Designing a minibinder against a MafI family immunity protein

The target is a MafI family immunity protein from Bacteriovoracaceae.

Target sequence: MLEMEKNVIVEFLKSTDPEMDFDQSELTMSDCIELLMDKVEEMELDYSILSTAFAVGVNPNRFDEFHEAVMTQYETISEGDEIPESILDRIAAQFR

Starting minibinder: SEELSEEEEEEIEELRRYFRLRRLLREIREVLEAIFEVYQRVERDGAEYEEARRIIDRLEEEWEEAFEELEELIEELEEVAEEEEQ

Predicted complex (target, then binder):
């Protein structure tokens, strides 16, 4: 019944990460939703990083350095936790 | 005006979810890309900060509305998936 929705999710995931190895016939809809939610959380983090970069004035030539610094901080916190906005601001200030 | 069988109504509902999901996923990706492009233009071209601020405010509003709608649709999909597995 949910085959069309499953196909949309799989095609979206492939478009954002073409190296992901999917066997669509083995994925349940619940599997697809879990994968989509993981990707959506990454996009929410990307949104927060970009919004902070603009608000603080991160130099675009140093954006990749800023992004790497945030991802390093993200790896040191508990899985599933968010980086506080105040920490994002402090990191961003280093890359003006 | 049209009488639809229960099966036809379910097919129409699946098509509605399909198009809504496809639109939302495209929209959130495109808005995120647009925010990044505005950010780079301010630094590269010296675009007016006040105009860039207004554009970013609109794009952030679009992001938040689309993201909220996507979360609602995902909850709906989870409910439908759970019902079909029973």
């Amino acid at each position: 019944m949910l085959e069309m929705e499953k196909n949309v999710i799989v095609e979206f995931l492939k478009s954002t990460d073409p190296e992901m190895d999917f066997d669509q016939s083995e994925l349940t809809m619940s599997d697809c939703i879990e994968l989509l939610m993981d990707k959506v959380e990454e996009m929410e983090l990307d949104y927060s990083i970009l919004s902070t970069a603009f608000a603080v004035g991160v130099n675009p030539n140093r954006f990749d350095e800023f992004h790497e610094a945030v991802m390093t901080q993200y790896e040191t916190i508990s899985e599933g936790d968010e980086i506080p906005e105040s920490i994002l601001d402090r990191i961003a200030a280093q890359f003006r | 005006s049209e009488e639809l069988s229960e099966e036809e109504e379910e097919e129409i509902e699946e098509l509605r979810r399909y198009f809504r999901l496809r639109r939302l996923l495209r929209e959130i990706r495109e808005v995120l890309e647009a925010i990044f492009e505005v950010y780079q233009r301010v630094e590269r071209d010296g675009a007016e900060y006040e105009e860039a601020r207004r554009i970013i405010d609109r794009l952030e509003e679009e992001w938040e509305e689309a993201f909220e709608e996507l979360e609602e649709l995902i909850e709906e999909l989870e409910e439908v998936a759970e019902e079909e597995e029973q």

None of these binders has been made or tested, so every structure and binding outcome here is a prediction.

1. What's the likely effect of I28Y? Likely no real change in binding. Ile28, on the binder's first helix, rests against target Met43. Tyrosine keeps that contact, reaches target Val40 and hydrogen-bonds to target Glu44. Farther along, however, binder Ala52 and Ile56 slip off target Phe54, which may cancel the benefit. The starting design remains the incumbent.

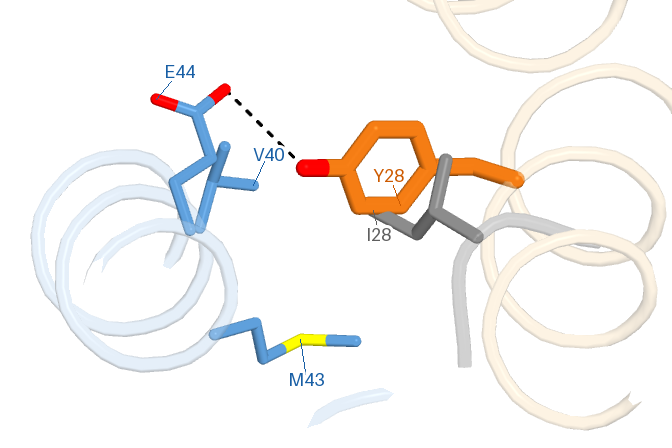
I28Y beside target Val40, Met43 and Glu44, with the old side chain gray, the new one orange and target residues blue. Here and below, any dashes link polar atoms that lie close in one sampled model; some don't hold up in repeat predictions, and the text doesn't count them.

2. Would you call A52M a gain or a loss for binding? Seemingly neither; the prediction is a wash. Ala52, on the binder's second helix, already touches target Phe54. The longer methionine meets the same ring and finds no other partner, so its extra greasy surface appears to go unused.

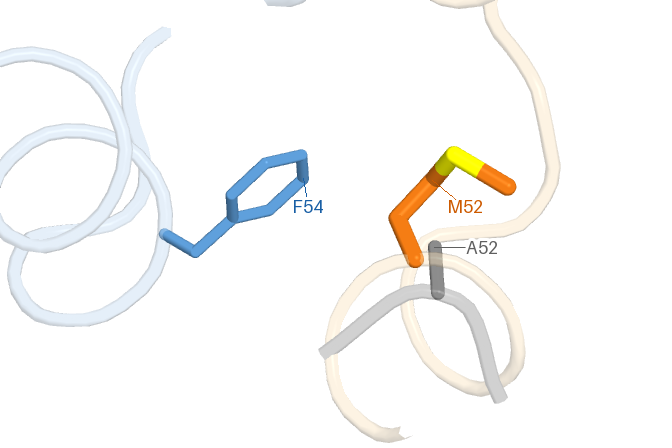
A52M near target Phe54, with the old binder laid onto the new pose.

3. Is binding enhanced by E60V+E78P? No, it is predicted to be diminished. Binder Glu60 lies against target Tyr47 and hydrogen-bonds to target Ser51, and the short, nonpolar valine does neither. Binder Glu78 leans on target Ile33, whereas proline only grazes target Leu2. Proline also lacks the backbone hydrogen a helix needs, and nearby binder Leu77 and Ala81 come away from target Met29. Either substitution could be responsible.

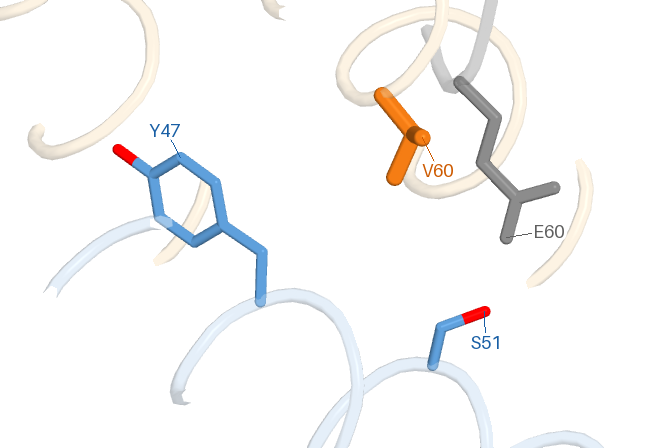
E60V with target Tyr47 and Ser51.

4. Does binding rise after Y18F+L21Y? No, predicted binding falls sharply. In the incumbent's first helix, Tyr18 covers target Met4 and Val8, while Leu21 nestles among target Glu5, Val8 and Ile9. The candidate cannot be placed reliably on the target, so there are no new contacts to read. A tyrosine may be too bulky for the leucine's niche, though the loss of the hydroxyl at 18 cannot be excluded as a cause.

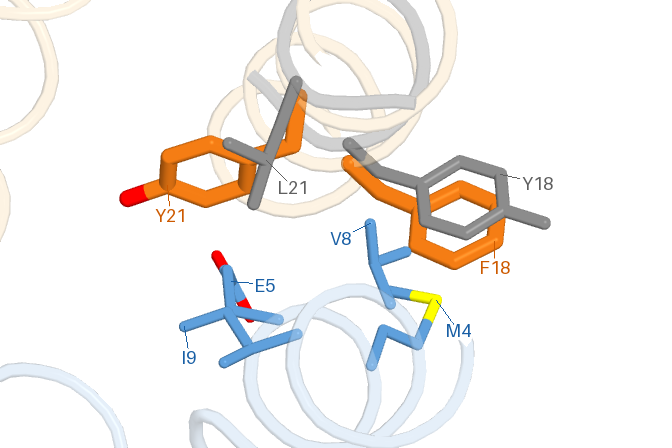
Y18F+L21Y with target Met4, Glu5, Val8 and Ile9.

5. Is L25D+E84D predicted to strengthen or weaken binding? Neither; predicted binding stays about the same. Binder Leu25 touches target Phe12 and Leu36, and aspartate retains only Phe12. Near the binder's tail, shortening Glu84 keeps target Leu2 but releases Met1. A charge beside hydrophobic residues is usually costly, so this tolerance is surprising. Binder Leu21 shifts onto target Phe12 and may compensate.

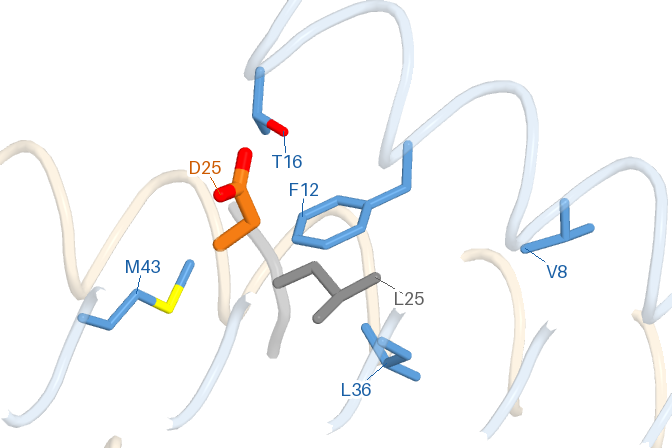
L25D with target Val8, Phe12, Thr16, Leu36 and Met43.

6. How does L77I change affinity for the target? Probably it leaves the modelled affinity unchanged. Leu77, late in the binder's second helix, contacts target Glu5 and Met29. Isoleucine holds both and adds target Leu2, while binder Glu85 loses its hydrogen bond to target Ser30. This spot seems to accept either branching of a medium-sized hydrophobic side chain.

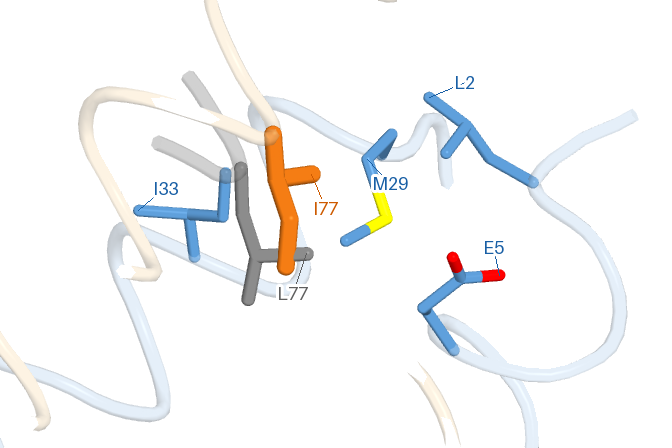
L77I with target Leu2, Glu5, Met29 and Ile33.

7. What's the likely effect of E84I+E85L? Likely little difference to binding. Isoleucine at binder position 84 lies against target Met1 and Leu2, just as glutamate does. Leucine at 85 cannot keep the hydrogen bond to target Ser30 and finds no lasting replacement. That bond looks dispensable, and a greasier tail brings no evident reward.

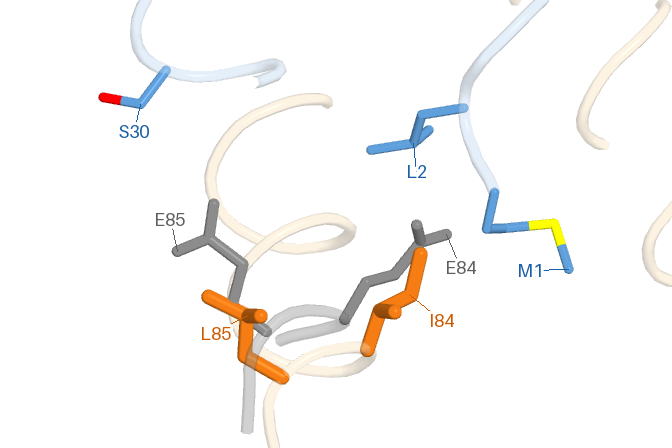
E84I+E85L with target Met1, Leu2 and Ser30.

8. Is E43R+V80T a gain or a loss, in your view? Seemingly neither, as predicted binding holds level. Glu43, in the loop between the binder's helices, only brushes target Pro60. Arginine settles against that proline and forms a salt bridge with target Asp64, while threonine at binder position 80 preserves valine's contact with target Leu2. A salt bridge at the rim may be worth little because water competes for both charges. The starting design is still the incumbent.

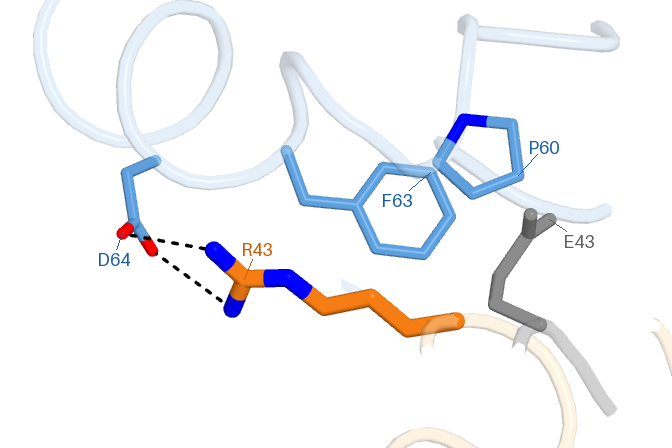
E43R near target Pro60, Phe63 and Asp64, with the old binder laid onto the new pose.

9. Is binding enhanced by E84A? Yes, it is predicted to be enhanced. Binder Glu84 touches target Met1 and Leu2, yet alanine makes no steady contact at all, so the contacts do not explain the gain. Alanine favors helices more than aspartate or isoleucine does, and it removes a charge from a very acidic tail, so it may steady the binder itself. This candidate becomes the incumbent, and Ala84 is carried forward.

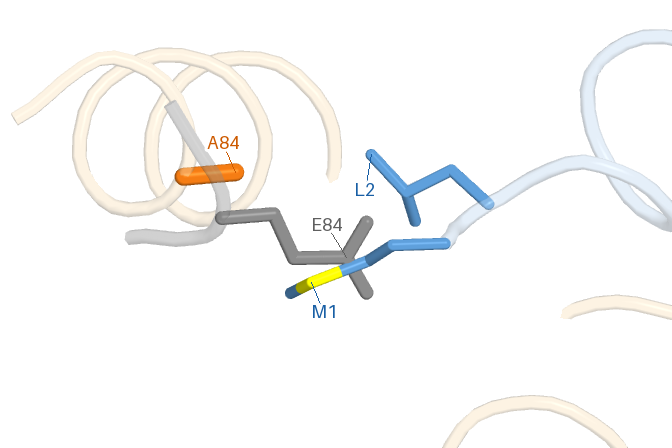
E84A with target Met1 and Leu2.

10. Does binding rise after L25Y? No, it is predicted to fall. In this incumbent, binder Leu25 touches just target Phe12. Tyrosine extends to target Thr16, Lys39 and Met43 as well, but binder Leu21 is drawn off target Glu5 and Val8, and binder Tyr18 leaves target Met4. Those same losses accompanied L25D+E84D without penalty, so they are an incomplete explanation. The ring may simply be too large here.

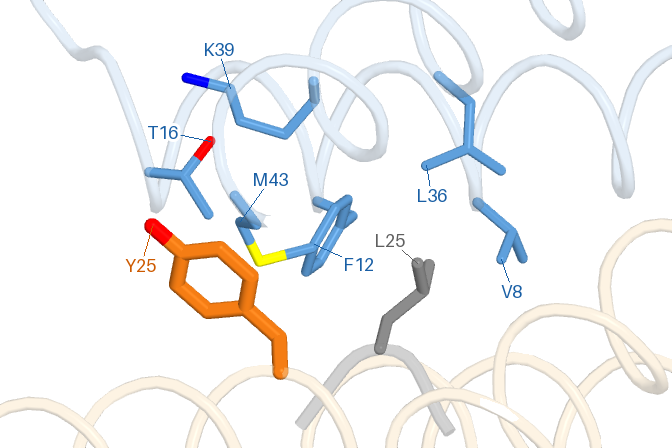
L25Y with target Val8, Phe12, Thr16, Leu36, Lys39 and Met43.

11. Is L21R+A84I predicted to strengthen or weaken binding? It is predicted to weaken it greatly. No dependable pose emerges to replace the fit of binder Leu21 against target Glu5, Val8 and Ile9. Isoleucine at 84 gives up the helpful alanine, but was tolerated in E84I+E85L. Suspicion therefore falls on the long, charged arginine, which would suit Val8 and Ile9 poorly, although it is not tried alone.

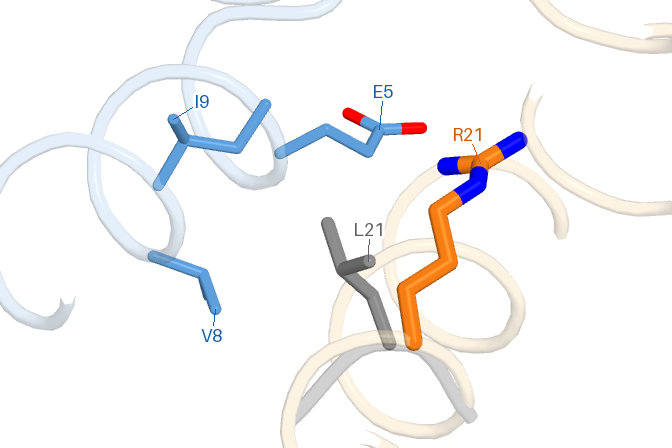
L21R near target Glu5, Val8 and Ile9, with the candidate laid onto the earlier design's pose.

12. How does A81G change affinity? Probably lowers it, according to the prediction. The methyl group of binder Ala81 sits against target Met29. Glycine loses that contact and merely skims target Leu2, and the hydrogen bond from binder Glu85 to target Ser30 also disappears. Since that bond was expendable earlier, the likelier causes are the missing methyl and glycine's tendency to loosen a helix.

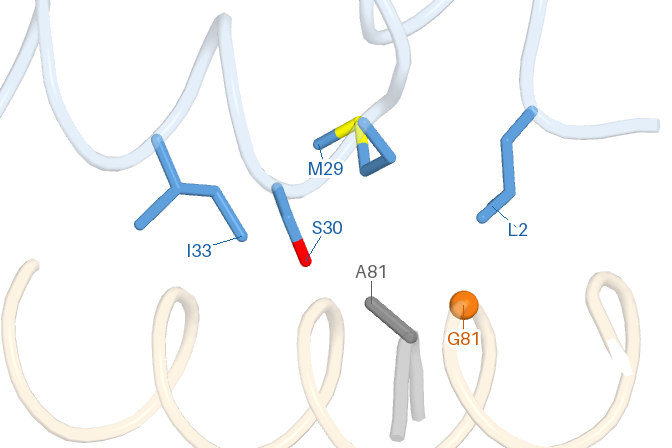
A81G with target Leu2, Met29, Ser30 and Ile33.

13. What's the likely effect of L32Q+I56V? Likely no appreciable change in binding. Leu32, on the binder's first helix, lies against target Tyr47, while glutamine turns toward target Thr16 and Met43. On the second helix, valine keeps the contact Ile56 had with target Phe54 and adds target Leu50 and Ser51. Binder Ile35 also leaves target Tyr47, so the interface appears rearranged without net benefit.

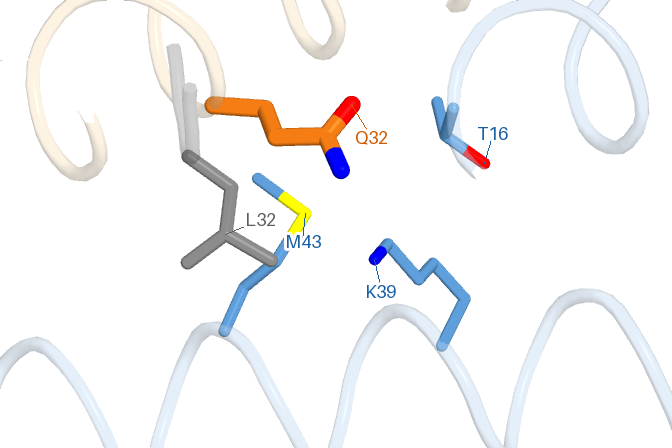
L32Q near target Thr16, Lys39 and Met43, with the old binder laid onto the new pose.

14. Would you judge R53A+I56F a gain or a loss? Seemingly a gain in predicted binding. Binder Arg53 and Ile56 both touch target Phe54. Alanine maintains that contact with a much smaller side chain, phenylalanine spans target Ser51 and Phe54, and binder Val42 joins them at Phe54. Pairing aromatic rings while trimming a flexible, charged neighbor plausibly gives a snugger fit, but the credit cannot be divided. Both substitutions join Ala84 in the new incumbent.

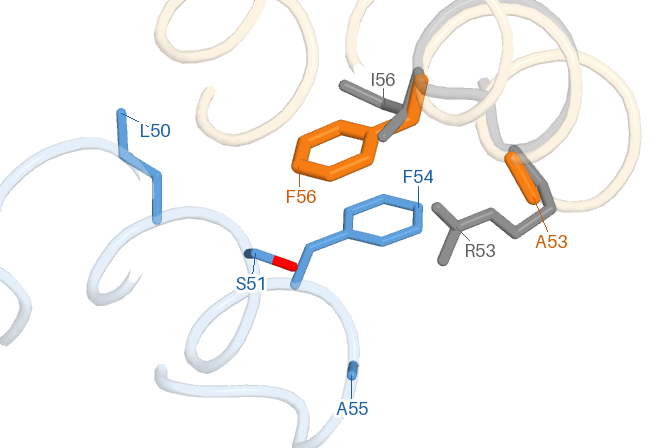
R53A+I56F with target Leu50, Ser51, Phe54 and Ala55.

15. Is binding enhanced by E43F+E60Q? No, predicted binding is essentially unaltered. Binder Glu43 has no stable partner, whereas phenylalanine lies along the target loop from Gly57 to Pro60. As with arginine, added contact here yields no evident gain. Glutamine at binder position 60 keeps both the contact with target Tyr47 and the hydrogen bond to target Ser51, suggesting that the negative charge is unnecessary.

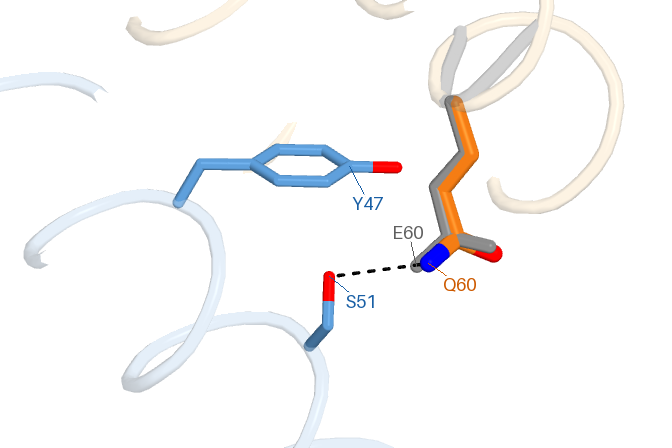
E60Q with target Tyr47 and Ser51.

16. Does binding rise after Y39D+Y49I? No, the prediction is a steep fall. Tyr39, late in the binder's first helix, fills a hydrophobic site formed by target Leu50, Ala53, Phe54, Pro60 and Phe63, and hydrogen-bonds to the backbone of target Val58. Aspartate scarcely reaches Leu50 and Phe63. Isoleucine at binder position 49 meanwhile trades target Phe54 for Pro60. Replacing a well-enclosed ring with a small charged group probably does much of the damage, though both substitutions may contribute.

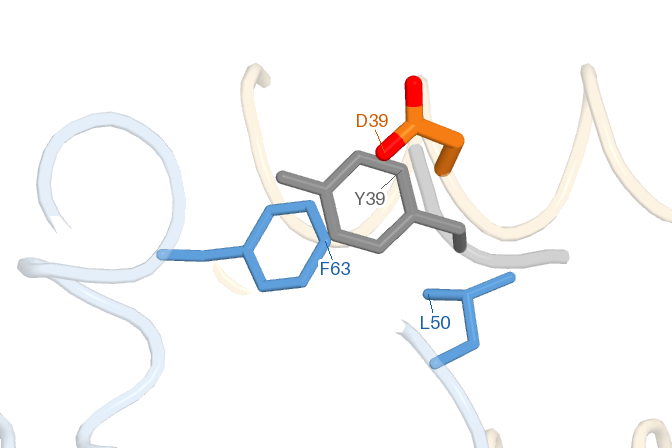
Y39D near target Leu50 and Phe63, with the old binder laid onto the new pose.

17. Is Y39F predicted to strengthen or weaken binding? Neither; predicted binding stays about where it was. Phenylalanine occupies the same hydrophobic site as binder Tyr39 and still touches target Val58, though it cannot hydrogen-bond to its backbone. The ring therefore seems to matter much more than the hydroxyl. The incumbent keeps its tyrosine.

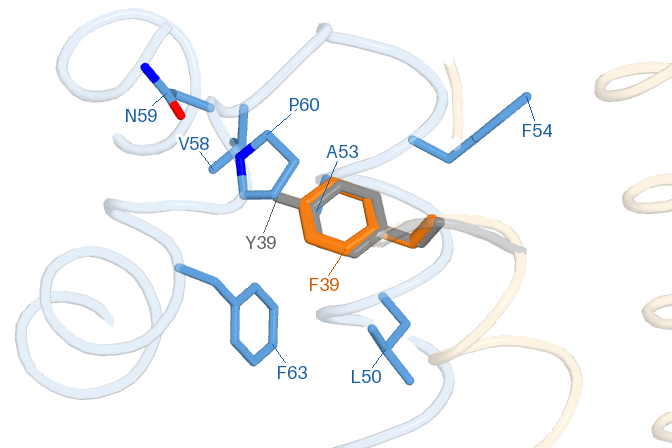
Y39F with target Leu50, Ala53, Phe54, Val58, Asn59, Pro60 and Phe63.

The best design overall is candidate 14, carrying R53A+I56F+E84A. Its interface is modelled with confidence, and it is predicted to bind far better than the starting design.

Final minibinder: SEELSEEEEEEIEELRRYFRLRRLLREIREVLEAIFEVYQRVERDGAEYEEAARIFDRLEEEWEEAFEELEELIEELEEVAEEAEQ

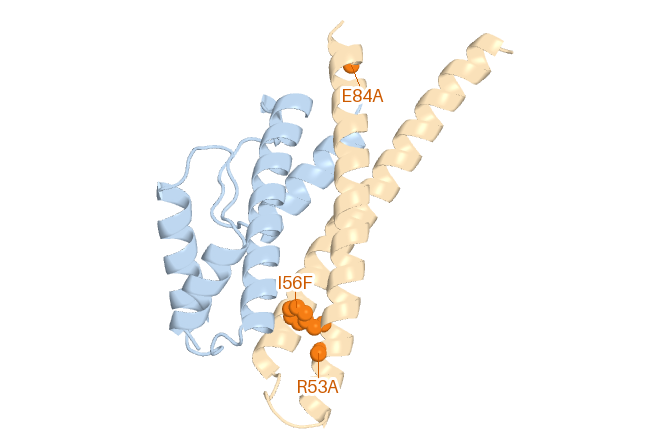
The final complex, with the target pale blue, the binder pale orange and the side chains that differ from the start shown as orange spheres.

What, then, does this target want from a binder? The predictions favor two helices with close-fitting hydrophobic side chains at both ends of the interface. At one end, they favor an aromatic ring at binder position 39, either tyrosine or phenylalanine, and Phe56 together with Ala53 against target Phe54. At the other, they favor keeping binder Leu21 against target Val8 and Ile9, with Tyr18 alongside. Near the binder's tail, leucine or isoleucine at 77 and alanine at 81 suit target Met29, and alanine does best at 84. In between, glutamate or glutamine at binder position 60 can reach target Tyr47 and Ser51.

The predictions argue against tyrosine at binder position 25 and glycine at 81. With less certainty, since these came in pairs, they also discourage bulky or charged residues at 21, aspartate at 39, and valine at 60 combined with proline at 78. Extra contacts from binder positions 28 and 43 bring no predicted gain, so a substitution is best judged by how the whole interface settles around it.